# Mutating a nanobody against NapD

The target is the chaperone NapD from Pseudomonadota.

Target sequence: MNLCSMVLNARPAQAAAVRTRLEAIEGVEVHAVSDTGRLVLTLEHPDRTYYAETMMQMHNVAGVLSAALIYEFHDEQEVTQKEVSQ

Starting nanobody, numbered sequentially along the chain: QVQLVESGGGSVQAGGSLRLSCAASGQILRIIIAGWFRQAPGKEREGVAALLPSGGSTYYADSVKGRFTVSLDNAKNTVYLQMNSLKPEDTALYYCAAIIIYRAGSPGEEAYLYWGQGTQVTVSA

All structures and binding effects below are predicted by computation, not measured in a laboratory.

## I99→V

I99 sits in the nanobody's CDR3. Its contacts are unknown because the starting design cannot be placed reliably on NapD. The mutant is more likely to bind, by the model, and becomes the working design. V99 rests against NapD I70 and Y71. Valine is one carbon smaller than isoleucine, which may let the loop settle against this hydrophobic stretch of strand.

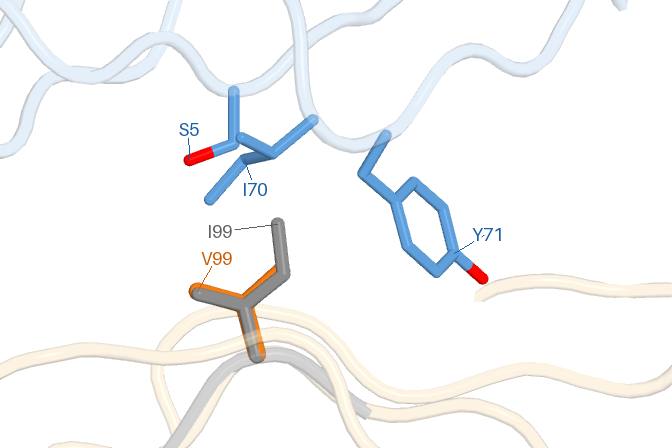
I99→V near NapD S5, I70 and Y71, with the old binder laid onto the new pose, the old side chain gray, the new one orange and target residues blue. Dashes in these pictures mark polar contacts in a single prediction; the text follows the consensus of the predictions, so the two can differ.

## S57→L + L113→V

S57 in CDR2 grazes NapD E44, and L113 in CDR3 lies against NapD Y71. Predicted binding is about the same, so the working design stands. L57 finds no lasting partner, V113 reaches NapD I70 as well as Y71, and framework F37 meets NapD F73. The added hydrophobic contact brings no evident net benefit.

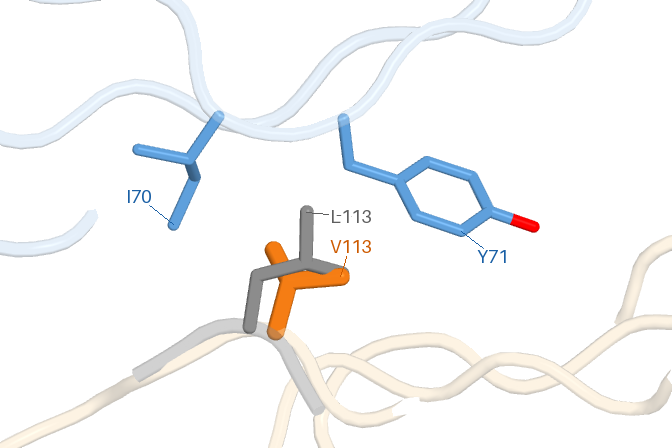
L113→V beside NapD I70 and Y71.

## R30→Y

R30 in CDR1 forms a hydrogen bond to the backbone of NapD H31. The mutant is expected to be a weaker binder and is set aside. Y30 only brushes that histidine. The rigid ring probably cannot reach the backbone as the long, flexible arginine does.

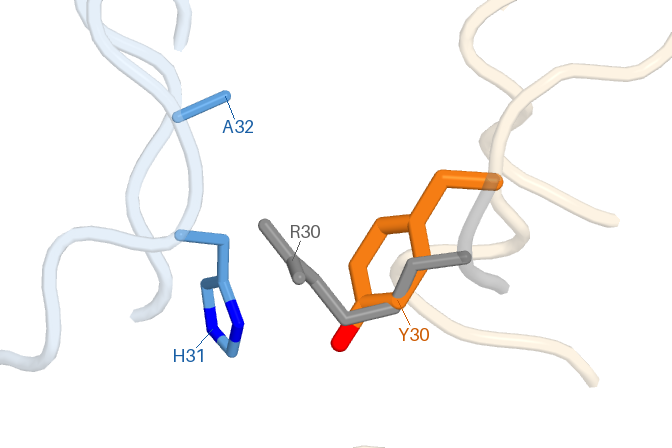
R30→Y beside NapD H31 and A32.

## A50→I + Y59→N + A111→H

In CDR2, A50 touches NapD F73, while Y59 spans NapD M1, L3, E44, F73 and D75 and hydrogen-bonds to the glutamate. A111 in CDR3 sits against NapD V40. The predicted effect is strongly negative, and the mutations are dropped. The nanobody no longer has a dependable placement. Enlarging two alanines could crowd closely fitted surfaces, and asparagine offers much less surface than tyrosine, but these possible causes cannot be separated.

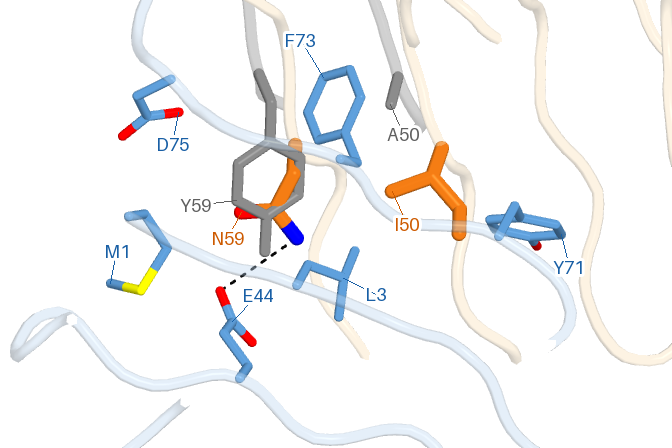
Y59→N and A50→I with NapD M1, L3, E44, Y71, F73 and D75.

## I33→V + A104→G

I33 in CDR1 contacts NapD L3, S5, T42 and Y71, whereas A104 in CDR3 has no consistent target partner. The pair is computed to be roughly neutral and is not kept. V33 retains only NapD Y71, and G104 stays unengaged. The contacts do not explain why the lost packing costs so little.

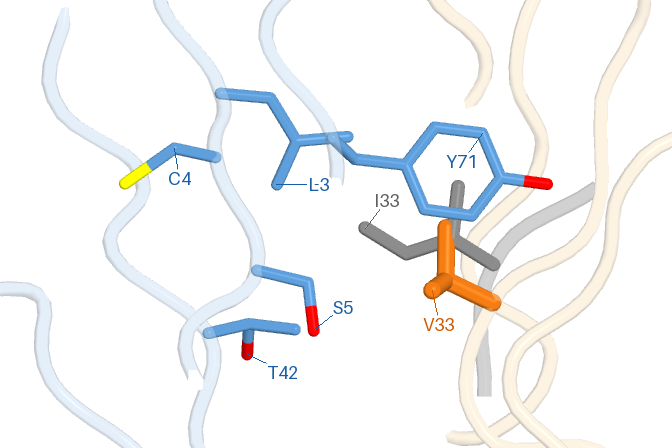
I33→V among NapD L3, S5, T42 and Y71.

## Y59→H + E109→L

Binder Y59 covers the patch of NapD M1, L3, E44, F73 and D75, and E109 in CDR3 skims NapD A32 and S34. Predicted binding is stronger, and both mutations enter the working design.

H59 gives up NapD D75 but keeps the rest of the patch, including the hydrogen bond to E44. L109 settles against NapD S34. NapD E44 also gains packing from binder L52 and a hydrogen bond from binder S57. The smaller ring may let CDR2 close around the glutamate, and leucine may suit its site better than a charged group, though this mutant isolates neither effect.

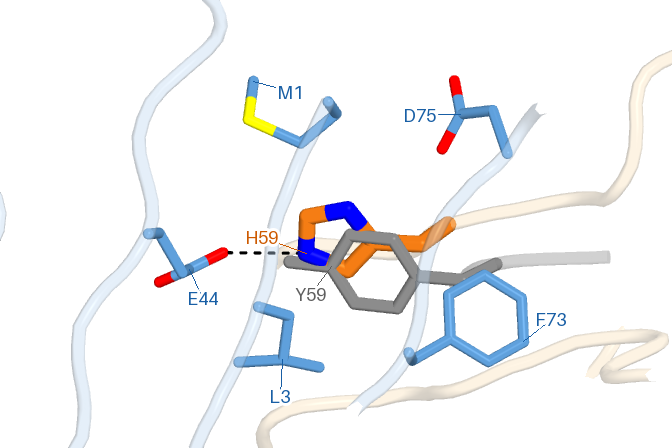
Y59→H with NapD M1, L3, E44, F73 and D75.

## P107→S

P107 in CDR3 leans on NapD T36. The mutation is computed to be favorable and is carried forward. S107 makes only glancing contact with NapD D35 and T36, so closer packing is not the explanation. Removing proline's backbone constraint may let the loop take a more comfortable shape.

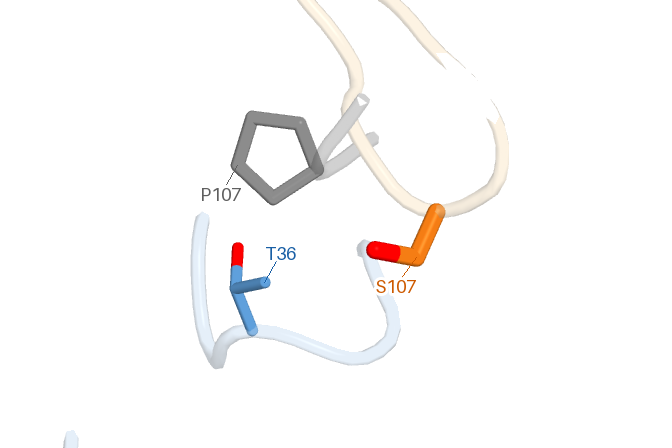
P107→S next to NapD T36.

## G108→S

G108 in CDR3 makes no persistent contact with the target. The mutant is about as likely to bind, by the model, and glycine stays. S108 is equally unengaged, while binder I101 loses NapD V40 and binder L109 loses NapD S34. Neither contact appears indispensable here.

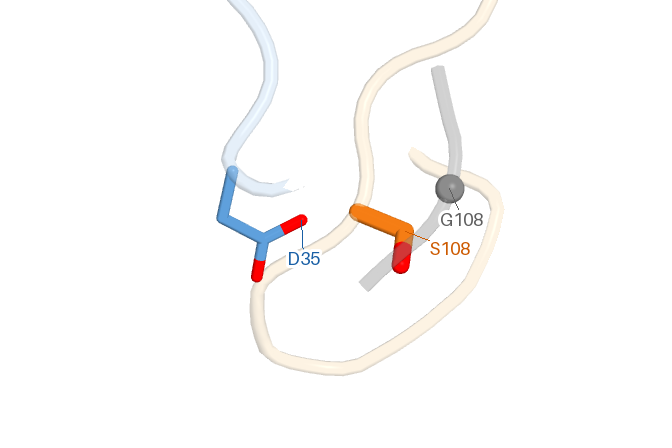
G108→S near NapD D35.

## I33→V + S54→R + E110→D

Binder I33 now touches NapD L3, T42 and Y71. S54 in CDR2 hydrogen-bonds to NapD E29, and E110 in CDR3 forms a salt bridge with NapD R38. This mutant is expected to be a much weaker binder and is discarded.

V33 again holds only NapD Y71. R54 forms a salt bridge with NapD E29, and D110 keeps the one with NapD R38, so matching charges is evidently not enough. Since I33→V is tolerated in an earlier mutant, the bulk of arginine or the shorter reach of aspartate may matter, although valine could also cost more in this background.

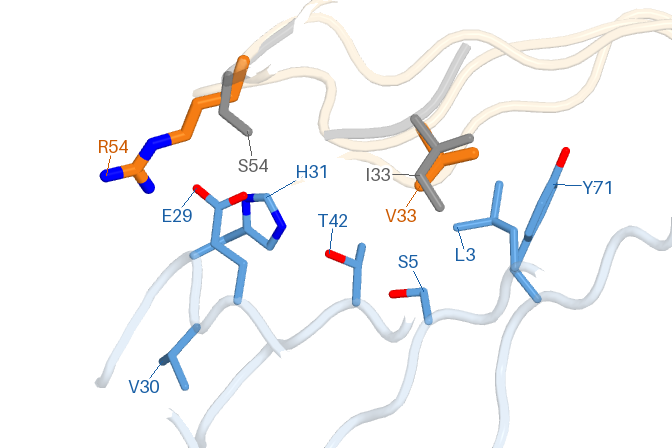
I33→V and S54→R with NapD L3, E29, T42 and Y71.

## L52→A + H59→I

L52 in CDR2 lies across NapD L3, T42 and E44. Binder H59 contacts NapD M1, L3 and F73 and hydrogen-bonds to NapD E44. Predicted binding is far weaker, and the working design is unchanged.

A52 reaches only NapD L3, and I59 touches NapD M1, L3, F73 and D75. Both positions therefore let go of NapD E44, a plausible cause, as isoleucine's side chain cannot form a hydrogen bond. Extra packing by binder I33, F37 and V99 does not compensate.

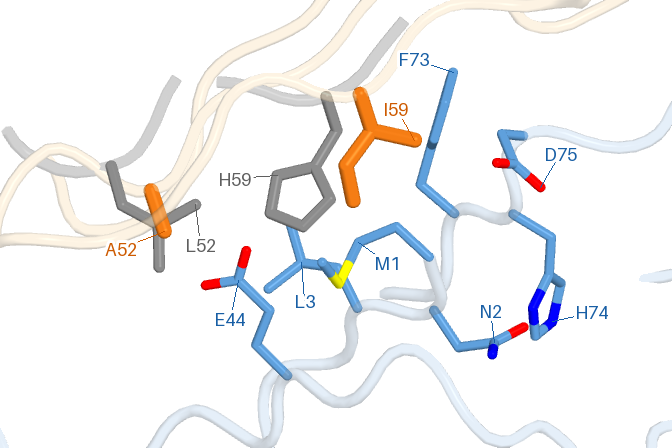
H59→I and L52→A with NapD M1, L3, E44, F73 and D75.

## I31→F

I31 in CDR1 has no stable contact with NapD. The mutation is computed to be highly unfavorable and is rejected. F31 does not engage the target either, but contacts shift elsewhere. Binder H59, I101 and L109 lose NapD L3, V40 and S34, respectively, while binder I32 and V99 gain NapD V40 and I70. The larger ring may disturb how the nanobody's own loops fit together, an indirect explanation that remains uncertain.

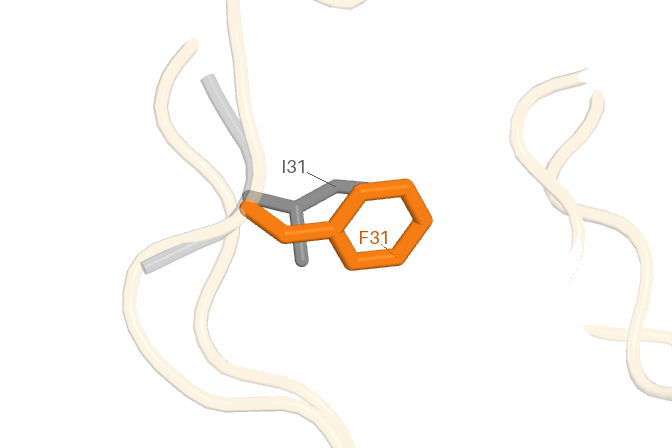
I31→F, with no target residue close enough to be drawn.

## S57→T + L109→S

Binder S57 hydrogen-bonds to NapD E44, and binder L109 rests on NapD S34. The predicted effect is negative, so neither mutation is kept. T57 preserves the hydrogen bond, S109 only grazes NapD S34, and binder I32 picks up NapD V40. Losing leucine's nonpolar bulk may be responsible, but threonine's extra methyl group cannot be ruled out.

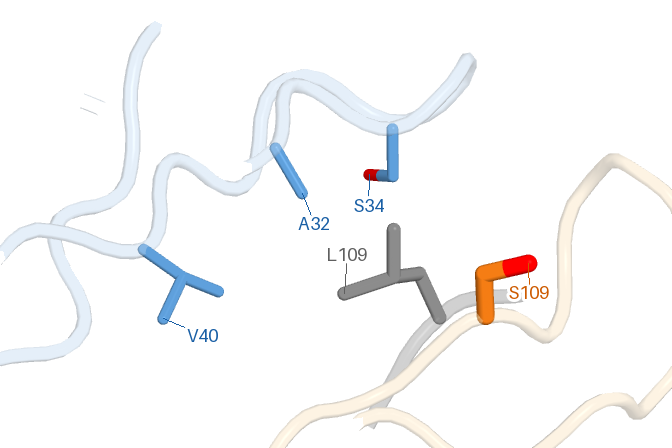
L109→S near NapD A32, S34 and V40.

## L109→E

Binder L109, which sits against NapD S34, returns to its starting glutamate. The mutant is less likely to bind, by the model, and leucine stays. E109 lightly touches NapD A32 and S34, and binder I101 shifts from NapD V40 to H31. This single mutation shows a predicted preference for leucine in this background, perhaps because a carboxylate here sheds some water without gaining a firm partner.

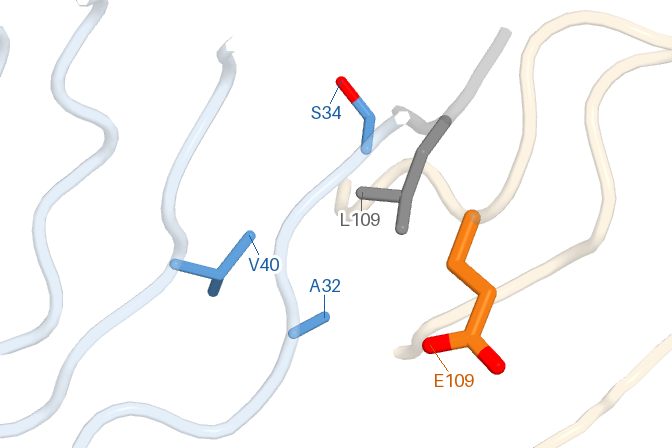
L109→E near NapD A32, S34 and V40.

## G108→S + L109→E

In CDR3, G108 has no regular target partner and L109 contacts NapD S34. Predicted binding is weaker, and the pair is set aside. S108 brushes NapD S34 and D35, E109 brushes NapD A32 and S34, and binder I101 again trades NapD V40 for H31. Given the two single mutants, the glutamate is the likely cause, and serine does not rescue it.

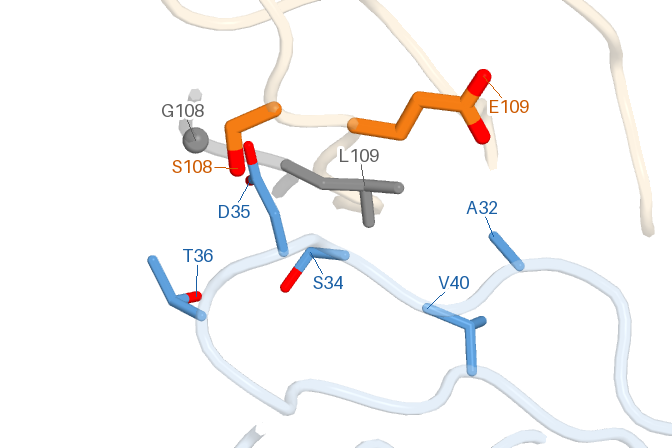
L109→E and G108→S with NapD A32, S34, D35, T36 and V40.

## I33→V + L52→F + Y112→R

Binder I33 and L52 share NapD L3 and T42, with the first also touching NapD Y71 and the second NapD E44. Y112 in CDR3 has no sustained target contact. The predicted effect is large and negative, and the mutant is dropped.

V33 keeps only NapD Y71, F52 has the same partners as leucine, and R112 remains unengaged. Thinner packing at 33, crowding at 52 or a loss of internal support from the tyrosine could each contribute. The contacts do not decide among them.

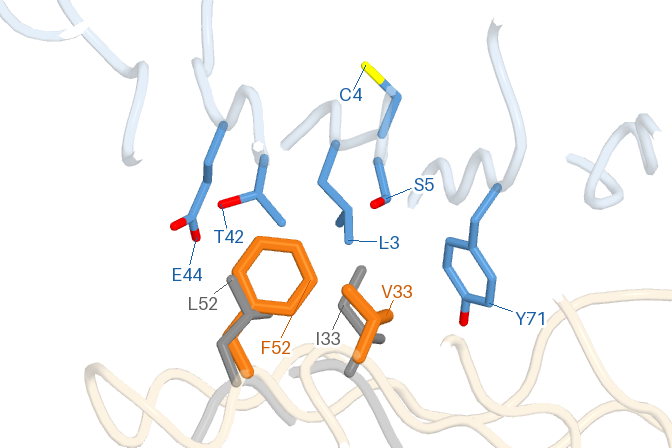
L52→F and I33→V with NapD L3, S5, T42, E44 and Y71.

## P53→V + I101→Y + L109→E

P53 in CDR2 makes no lasting contact with the target. In CDR3, I101 touches NapD V40 and L109 touches NapD S34. The mutant is expected to be a stronger binder and becomes the working design.

Y101 covers NapD A32 as well as V40, and binder I32 joins it on that valine. V53 has no steady partner, and E109 skims NapD S34, D35 and R38. Binder L52 loses NapD L3 and E44, and binder E110 loses its salt bridge with NapD R38. Because L109→E alone is computed to be unfavorable, the other mutations probably outweigh or remove its cost. The broad tyrosine ring is a plausible contributor, as is freeing the CDR2 backbone from proline, but neither is tested alone.

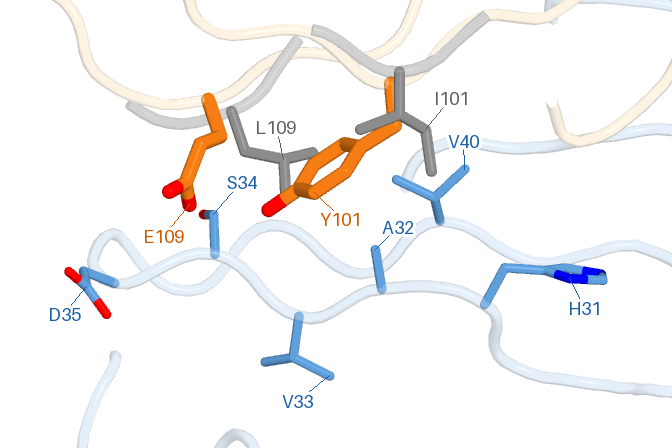
I101→Y and L109→E with NapD H31, A32, S34, D35 and V40.

## I33→L + S54→G + H59→Y

Binder I33 contacts NapD L3, T42 and Y71, and binder S54 hydrogen-bonds to NapD E29. Binder H59 covers NapD M1, L3, E44 and F73, with a hydrogen bond to the glutamate. The mutant is far less likely to bind, by the model, and is not adopted.

L33 retains only NapD Y71, G54 loses its partner, and Y59 touches just NapD L3 and E44, without the hydrogen bond. Binder S57 also loses its bond to NapD E44. The loss of these CDR2 hydrogen bonds, together with reduced packing, probably accounts for the drop, though no one mutation can be blamed.

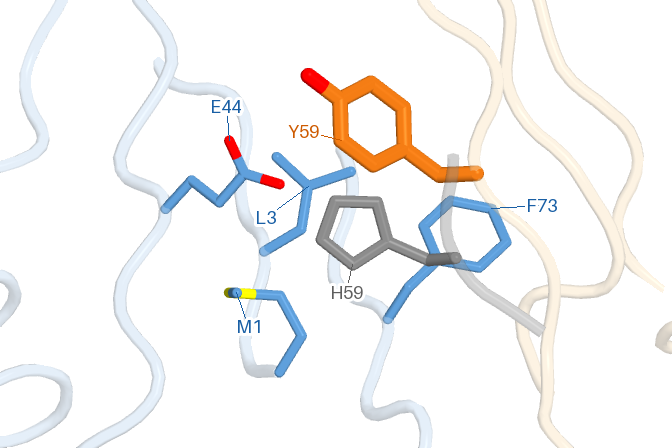
H59→Y with NapD M1, L3, E44 and F73.

## P53→V + Y59→H + I99→V + I101→Y + P107→S

The best design is the one reached with P53→V + I101→Y + L109→E. It also carries I99→V, Y59→H and P107→S, and position 109 is back to its starting glutamate. Its interface is modelled with confidence, and it is expected to be a much stronger binder than the starting nanobody.

Final sequence: QVQLVESGGGSVQAGGSLRLSCAASGQILRIIIAGWFRQAPGKEREGVAALLVSGGSTHYADSVKGRFTVSLDNAKNTVYLQMNSLKPEDTALYYCAAVIYYRAGSSGEEAYLYWGQGTQVTVSA

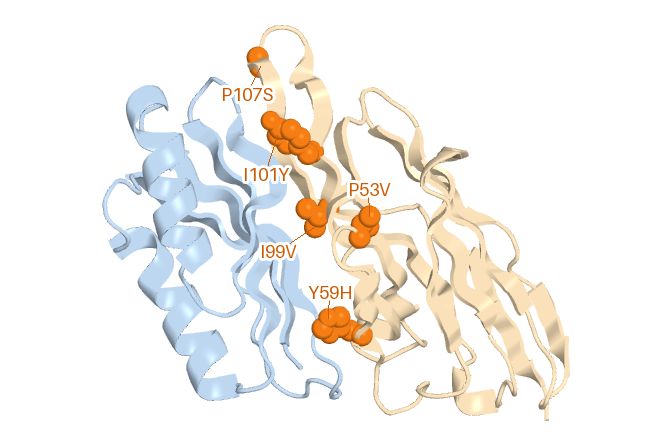
The whole final complex, with NapD pale blue, the nanobody pale orange and the side chains that differ from the start as orange spheres.

## What the predictions favor against NapD

The predictions favor closely fitted nonpolar side chains over NapD's strands. Binder I33, F37, V99 and L113 gather around NapD Y71, binder A50 meets NapD F73, and binder L52 meets NapD T42. Binder I32, Y101 and A111 cover NapD V40. Size seems to matter: valine is preferred to isoleucine at 99, while the larger tyrosine at 101 is part of a favorable combination.

Around this core, the favored design uses hydrogen-bonding side chains. Binder R30 reaches the backbone of NapD H31, binder S54 bonds to NapD E29, and binder S57 and H59 bond to NapD E44. Framework D62 and K65 engage NapD D75, though neither is varied. In CDR3, serine is preferred to proline at 107. Leucine is preferred to glutamate at 109 when compared alone, but is untested alongside V53 and Y101.

The predictions argue against tyrosine at binder position 30 and phenylalanine at 31, even though the latter makes no steady target contact. They also disfavor the combinations that enlarge A50 and A111, remove hydrogen bonding from 54 or 59, put arginine at 54, or change the size of L52, although individual responsibility is unresolved. Isoleucine is the safer choice at 33, since no mutant replacing it improves predicted binding. An added contact or salt bridge is not enough reason to expect a stronger binder.